Interviewer: The target is a beta-lactamase from Acinetobacter bereziniae, with this sequence: MKNLILLLSFLPLMAYAEVNNLDLEKIQAKIHSNPVFKNTLDQCPADQKLSDGIKTTKTYFKKQQSCQNNIKSCYAKCLDKDGYACYFTALELQSANYKIDAEKLFQKGCEAGVPTACTNRASGIEFYAQQGLSIQQNQCITKAFKQTCDMNDPWGCTMYASKLISGIEPQIDYQKALKILNKSCQLAQDHPACIQSIELKQYILNTMKKK

The starting minibinder is: MDKEEKEYYKEQGKLFRKAKKLAKEAYESGKITKEEYKELLKDIIYLAFVPSVYDIVKEEIEEL

Predicted structure:
């Protein structure tokens, strides 16, 4: 008789650390007054010298948790050109609804070579465009998404494929977009980028069938 | 992928799905318009990296 063992897995939920909102309010005030950010939002996140300086998921979480435990120190490291310190501080500002200050730090993280910071900055350019994107802005963010996808950022791949099917070129290459969406899922099963890529693949396949 | 990486992605995917489900239910129940639903979906994609995406979307729906 084969017994099916019912595994009662209380898998430890990855708890994110809560950042003090007062500390974030002080940091965003410092960003507003710091002239180092004066032209930051005018910069394109494409054509940065990208590198993945974090080798393992354990190292990634340790750096993120360290940043969350002392967000003021993390911001200081960002000013000293630590790209992941910029990225993690930007995530906390974004979560606390300090949107513009988050975009400034995503751009600085991108300039320091963090691929996910470039993806987030490029996504923010599109998200906050109230009057649509200029041709130059569209070219910039599409190139940034391609470059971060080439660096194996799953969201870079999903967003690049989204730009490809949006009609940035006269002919839409649906097969290329499908391959790029498949890469997003191959990189990170169960990741939000793969979940979104599955939905986008279904849209593409349905669109191709109507023709 | 190691065990910690799989657990991280699974948790982020869970929060992403919960946020999308909340927005879809609000639209299907008539609490929000189609245009508001489309804007919430953009917010969810943009905020997919932050742990509080579900809470942010919940608050946005309640304010609409």
């Amino acid at each position: 008789m084969k017994n099916l063992i019912l595994l009662l897995s209380f898998l430890p939920l990855m708890a994110y650390a809560e950042v003090n909102n007062l500390d974030l309010e002080k940091i965003q005030a410092k960003i507003h007054s710091n002239p180092v950010f004066k032209n930051t939002l005018d910069q394109c996140p494409a054509d940065q010298k990208l590198s993945d300086g974090i080798k393992t998921t354990k190292t990634y979480f340790k750096k993120q948790q360290s940043c969350q435990n002392n967000i003021k120190s993390c911001y200081a490291k960002c000013l000293d050109k630590d790209g992941y310190a910029c990225y993690f501080t930007a995530l906390e500002l974004q979560s606390a609804n300090y949107k513009i200050d988050a975009e400034k730090l995503f751009q600085k993280g991108c300039e320091a070579g963090v691929p996910t910071a470039c993806t987030n900055r490029a996504s923010g350019i599109e998200f906050y465009a109230q009057q649509g994107l200029s041709i130059q802005q569209n070219q910039c963010i599409t190139k940034a998404f391609k470059q971060t996808c080439d660096m194996n950022d799953p969201w870079g791949c999903t967003m690049y494929a989204s730009k490809l099917i949006s009609g940035i070129e006269p002919q839409i290459d649906y097969q290329k977009a499908l391959k790029i969406l498949n890469k997003s899922c191959q990189l990170a099963q169960d990741h939000p980028a793969c979940i979104q890529s599955i939905e986008l693949k279904q849209y593409i396949l349905n669109t191709m069938k109507k023709k | 992928m190691d065990k910690e990486e799989k657990e991280y992605y699974k948790e982020q995917g869970k929060l992403f799905r919960k946020a999308k489900k909340l927005a879809k239910e609000a639209y299907e129940s008539g609490k929000i318009t189609k245009e508001e639903y489309k804007e919430l979906l953009k917010d969810i994609i943009y905020l997919a990296f932050v742990p509080s995406v579900y809470d942010i979307v919940k608050e946005e729906i309640e304010e609409l």

Designer: All structures and binding outcomes here are computer predictions, not measurements.

Interviewer: The first design is Pro51Ile, at a binder loop residue with no steady target contact. Does it affect binding?

Designer: It seems to: predicted binding weakens sharply, and no reliable pose emerges. The contacts don't explain why, so the starting design remains the parent.

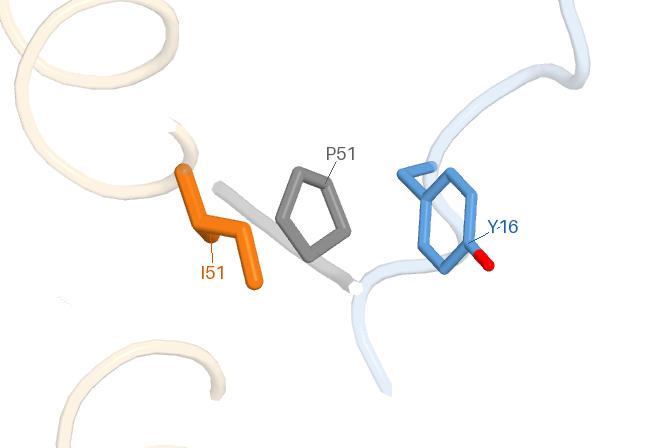
Pro51Ile overlaid on the parent's pose near Tyr16, with the old side chain gray, the new one orange and target residues blue. Throughout, dashed lines are the polar contacts of just the one model drawn; the text follows the consensus of the predictions, so the two can differ.

Interviewer: Arg17, in the binder's first helix, rests against the target's Ile195. Which binds more tightly, Arg17Tyr or the parent?

Designer: The parent, by prediction. Tyrosine only grazes Ile195, and contacts shift elsewhere. A stiff ring may follow this surface less well than arginine's flexible chain.

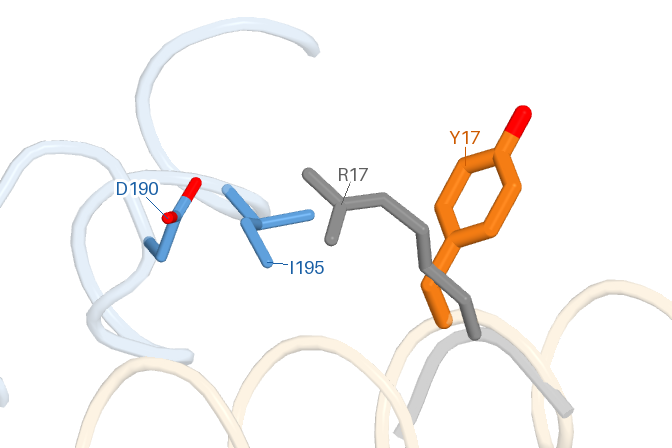
Arg17Tyr with the target's Asp190 and Ile195.

Interviewer: Back at the binder's Pro51, which has no steady partner, true or false: Pro51Val would outperform the parent.

Designer: False, it is predicted to underperform badly, with no dependable pose. Valine, like isoleucine, branches close to the backbone, which might suit this loop poorly.

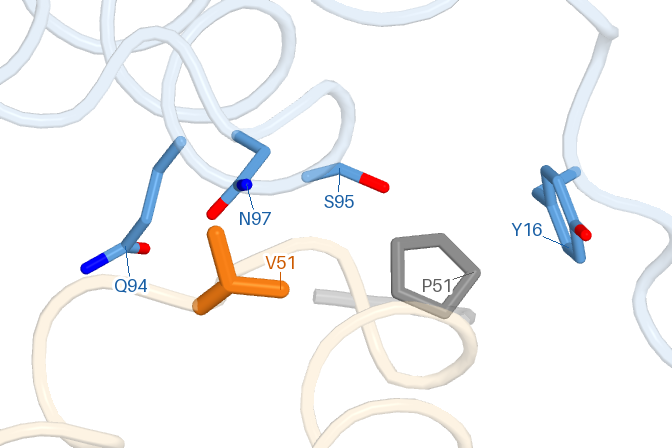
Pro51Val overlaid on the parent's pose near the target's Tyr16, Gln94, Ser95 and Asn97.

Interviewer: Tyr46, in the binder's second helix, hydrogen-bonds to the target's Gln94 and Glu103 and lies against Ser123, Gly124, Phe127 and Tyr128. Should I expect Tyr46Arg to boost binding?

Designer: No, expect no real change in modelled binding, so tyrosine stays. Arginine forms a salt bridge with Glu103, hydrogen-bonds to the target's Asn120 backbone and still meets Phe127. These polar contacts plausibly offset the lost ring packing.

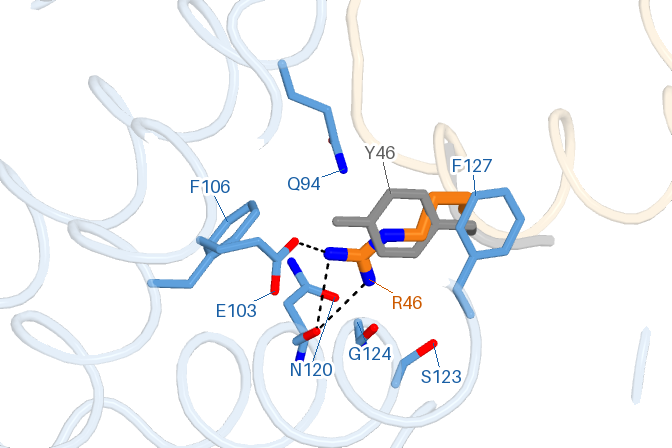
Tyr46Arg with the target's Gln94, Glu103, Asn120 and Phe127.

Interviewer: Tell me whether Pro51Ala, at that same uncontacted binder loop position, affects binding.

Designer: It seems to: computed binding falls steeply, without a trustworthy pose. Alanine is unbranched, so branching cannot be the whole story. Perhaps all three replacements give up proline's rigidity and gain nothing in return.

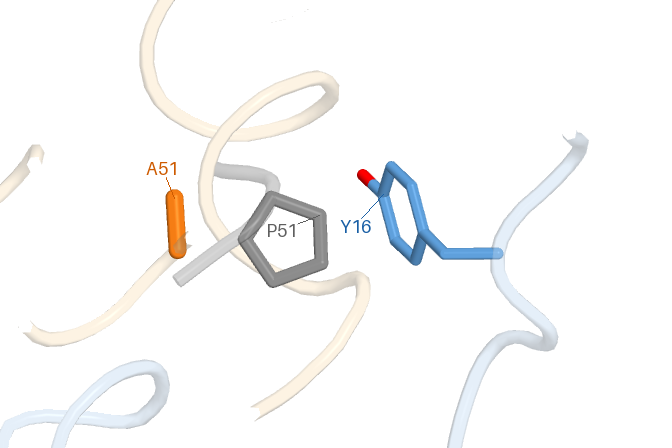
Pro51Ala overlaid on the parent's pose near the target's Tyr16.

Interviewer: Arg17Phe replaces the binder arginine lying on the target's Ile195. Which binds more tightly, variant or parent?

Designer: The parent, by a wide predicted margin, and the variant cannot be placed with confidence. Both aromatic substitutions remove a positive charge near the target's Asp190 and Glu199, which may contribute, although the arginine shows no salt bridge to either.

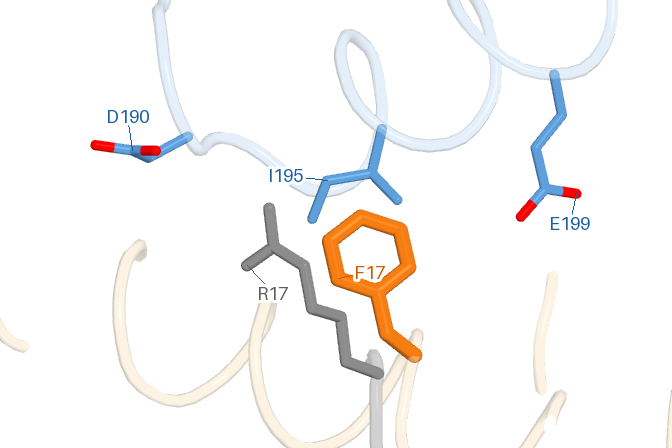
Arg17Phe overlaid on the parent's pose near the target's Asp190, Ile195 and Glu199.

Interviewer: Glu7, in the binder's first helix, makes no lasting target contact. True or false: Glu7Met would outperform the parent.

Designer: False, the two are predicted to tie, and the parent stands. Methionine finds no steady partner either, so this side chain probably matters little to the interface.

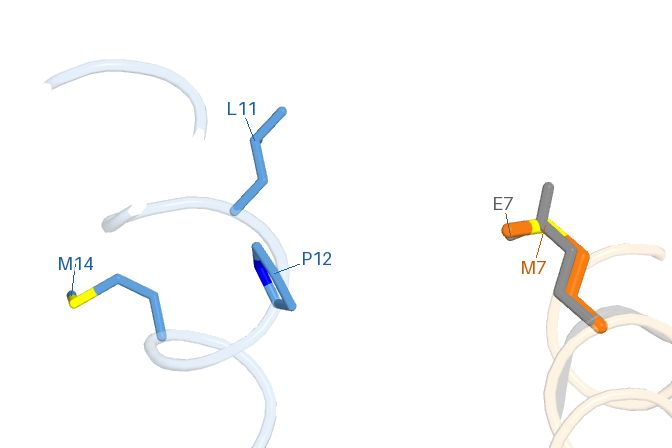
Glu7Met with the target's Leu11, Pro12 and Met14.

Interviewer: Phe16, on the same helix, sits against the target's Trp155, Pro192, Ile195 and Gln196. Should I expect a boost from Phe16Leu?

Designer: No, expect a large decline in predicted binding, with no convincing pose. Leucine is hydrophobic too, but is smaller and lacks a flat ring, so it probably cannot fill this patch.

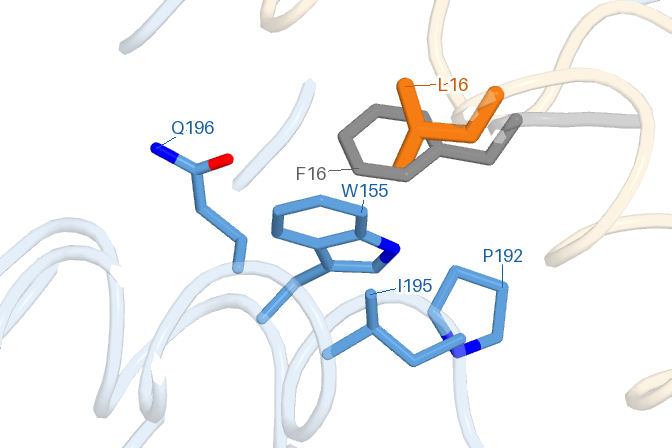
Phe16Leu with the target's Trp155, Pro192, Ile195 and Gln196.

Interviewer: Ile56, in the binder's third helix, just brushes the target's Ser95. Does Ile56Gln affect binding?

Designer: It doesn't appear to in the predictions, so isoleucine stays. Glutamine skims the target's Ser95 and Lys99, contacts presumably too light to matter.

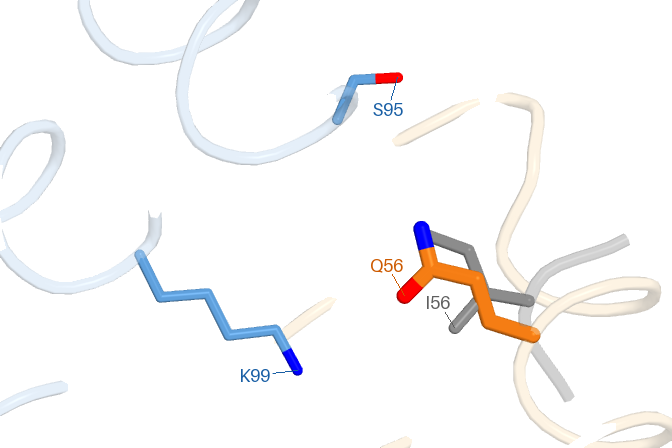
Ile56Gln with the target's Ser95 and Lys99.

Interviewer: Lys20, in the binder's first helix, has a hydrogen bond to the target's Gln196 and a salt bridge with Glu199. How does Lys20Met compare with the parent?

Designer: The parent is predicted to bind far more tightly, and the variant's placement is uncertain. Methionine has a similar shape but no charged amine, which suggests that those polar interactions are what lysine contributes.

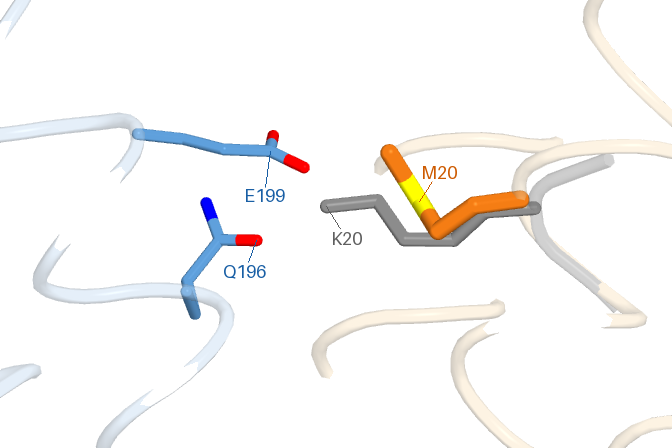
Lys20Met overlaid on the parent's pose near the target's Gln196 and Glu199.

Interviewer: Pro51Arg changes the binder's loop proline, which has no steady target contact. True or false: it would outperform the parent.

Designer: True, it is predicted to, and it becomes the parent. The pose shifts and arginine lies against the target's Tyr16. Proline is evidently replaceable: arginine's length may let it reach a ring that isoleucine, valine and alanine cannot.

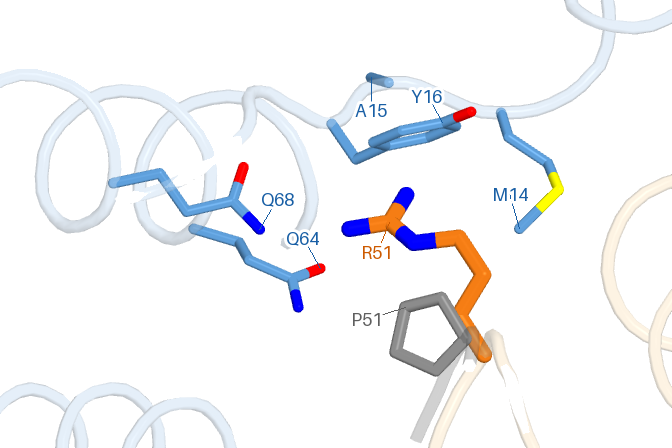
Pro51Arg with the target's Met14, Ala15, Tyr16, Gln64 and Gln68.

Interviewer: Glu5, early in the binder's first helix, leans on the target's Thr57. Should I expect Glu5Leu to boost binding?

Designer: No, the prediction is a decline, so glutamate stays. The pose moves, and Leu5 hydrogen-bonds to Thr57 through backbone, while the binder's Asp2 and Glu4 also meet that threonine. The added contacts don't explain the loss, though this spot may prefer a polar side chain.

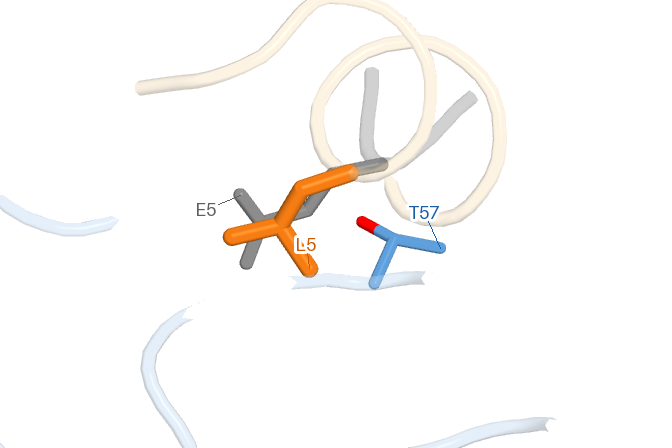
Glu5Leu with the target's Thr57.

Interviewer: Phe49, in the binder's loop, presses against the target's Asn120 and Trp155. Tell me whether Phe49Asp affects binding.

Designer: It seems to: predicted binding improves, making this the new parent. Aspartate hydrogen-bonds to the target's Tyr87 and Asn120. Elsewhere, the binder's Asp2 and Glu5 gain hydrogen bonds to Thr57, and its Tyr46 to Tyr128. The carboxylate likely satisfies polar groups that a phenyl ring can only cover.

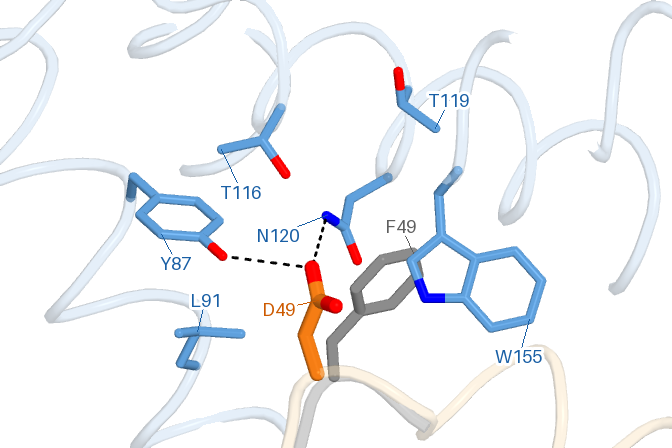
Phe49Asp with the target's Tyr87, Asn120 and Trp155.

Interviewer: Next door, the binder's Val50 touches the target's Gln94 and Ser95. Which binds more tightly, Val50Leu or the parent?

Designer: The Val50Leu variant, as modelled, and it takes over as parent. Leucine keeps those contacts and reaches the target's Leu91. The pose adjusts, with the binder's Tyr46 hydrogen-bonding to Gln94 and meeting Ser123. The longer side chain probably improves hydrophobic packing.

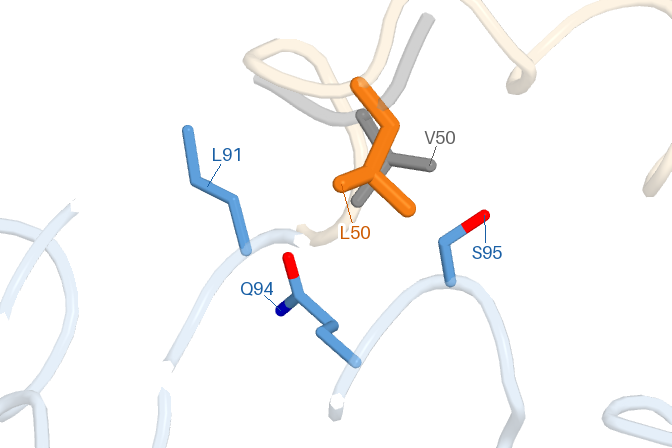
Val50Leu with the target's Leu91, Gln94 and Ser95.

Interviewer: Tyr8, in the binder's first helix, lies on the target's Phe61 and hydrogen-bonds to Gln64. True or false: Tyr8Phe would outperform the parent.

Designer: False, they tie in the predictions, so tyrosine stays. Phenylalanine loses the hydrogen bond but nestles among the target's Met14, Thr57, Tyr60 and Phe61. Broader packing may compensate for the missing hydroxyl.

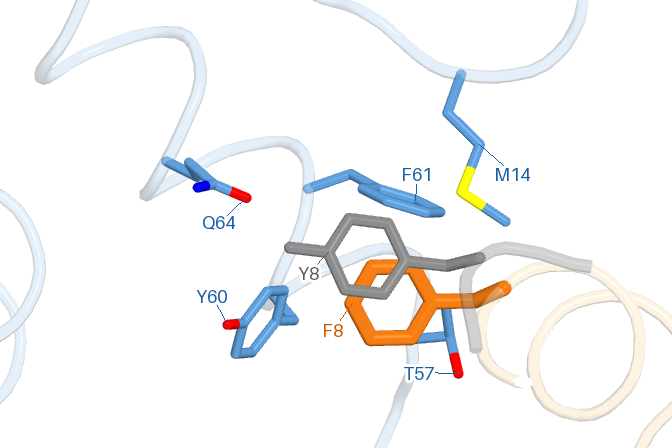
Tyr8Phe with the target's Met14, Thr57, Tyr60, Phe61 and Gln64.

Interviewer: Glu60, in the binder's third helix, has only a glancing contact with the target's Leu8. Should I expect Glu60Gln to boost binding?

Designer: No, expect computed binding to stay about level, and the parent is kept. Glutamine has no steady target contact, so the charge here seems unimportant.

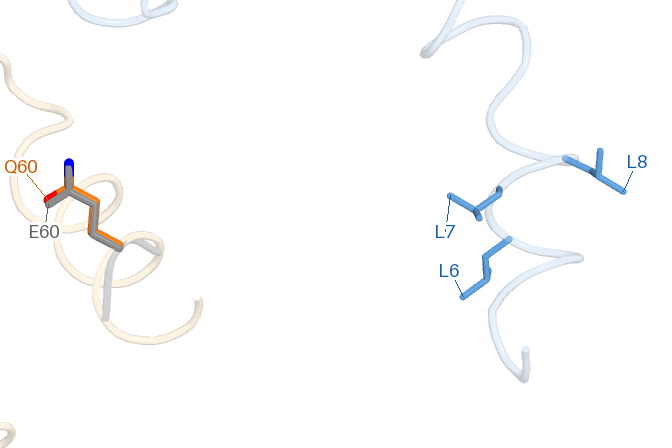
Glu60Gln with the target's Leu6, Leu7 and Leu8.

Interviewer: Which design is best overall?

Designer: The one combining Pro51Arg, Phe49Asp and Val50Leu. It is predicted to bind far better than the start, with a confidently modelled interface. Its sequence is: MDKEEKEYYKEQGKLFRKAKKLAKEAYESGKITKEEYKELLKDIIYLADLRSVYDIVKEEIEEL

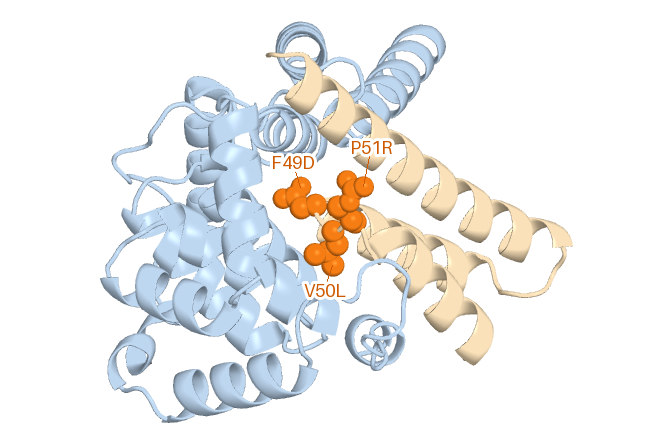
The final complex, with the target pale blue, the binder pale orange and side chains that differ from the start as orange spheres.

Interviewer: What does this target want from a binder?

Designer: On the binder's first helix, the predictions favor phenylalanine at 16, against the target's Trp155, Pro192 and Ile195, with arginine at 17 along Ile195 and lysine at 20 for Gln196 and Glu199. Position 8 accepts either tyrosine or phenylalanine against the target's Phe61. On the second helix, position 46 takes tyrosine or arginine, both of which bond to the target's Glu103 and lie against Phe127.

The predicted gains all come from the loop that follows. It favors a small hydrogen-bond acceptor, aspartate, at 49 for the target's Tyr87 and Asn120, leucine at 50 to reach Leu91, and arginine at 51 to meet Tyr16.

The predictions argue against short nonpolar replacements for proline at binder position 51, aromatic rings at 17, leucine at 5 or 16, and removing the charge at 20. The substitutions at 7, 56 and 60, on the fringe of the interface or outside it, make little predicted difference.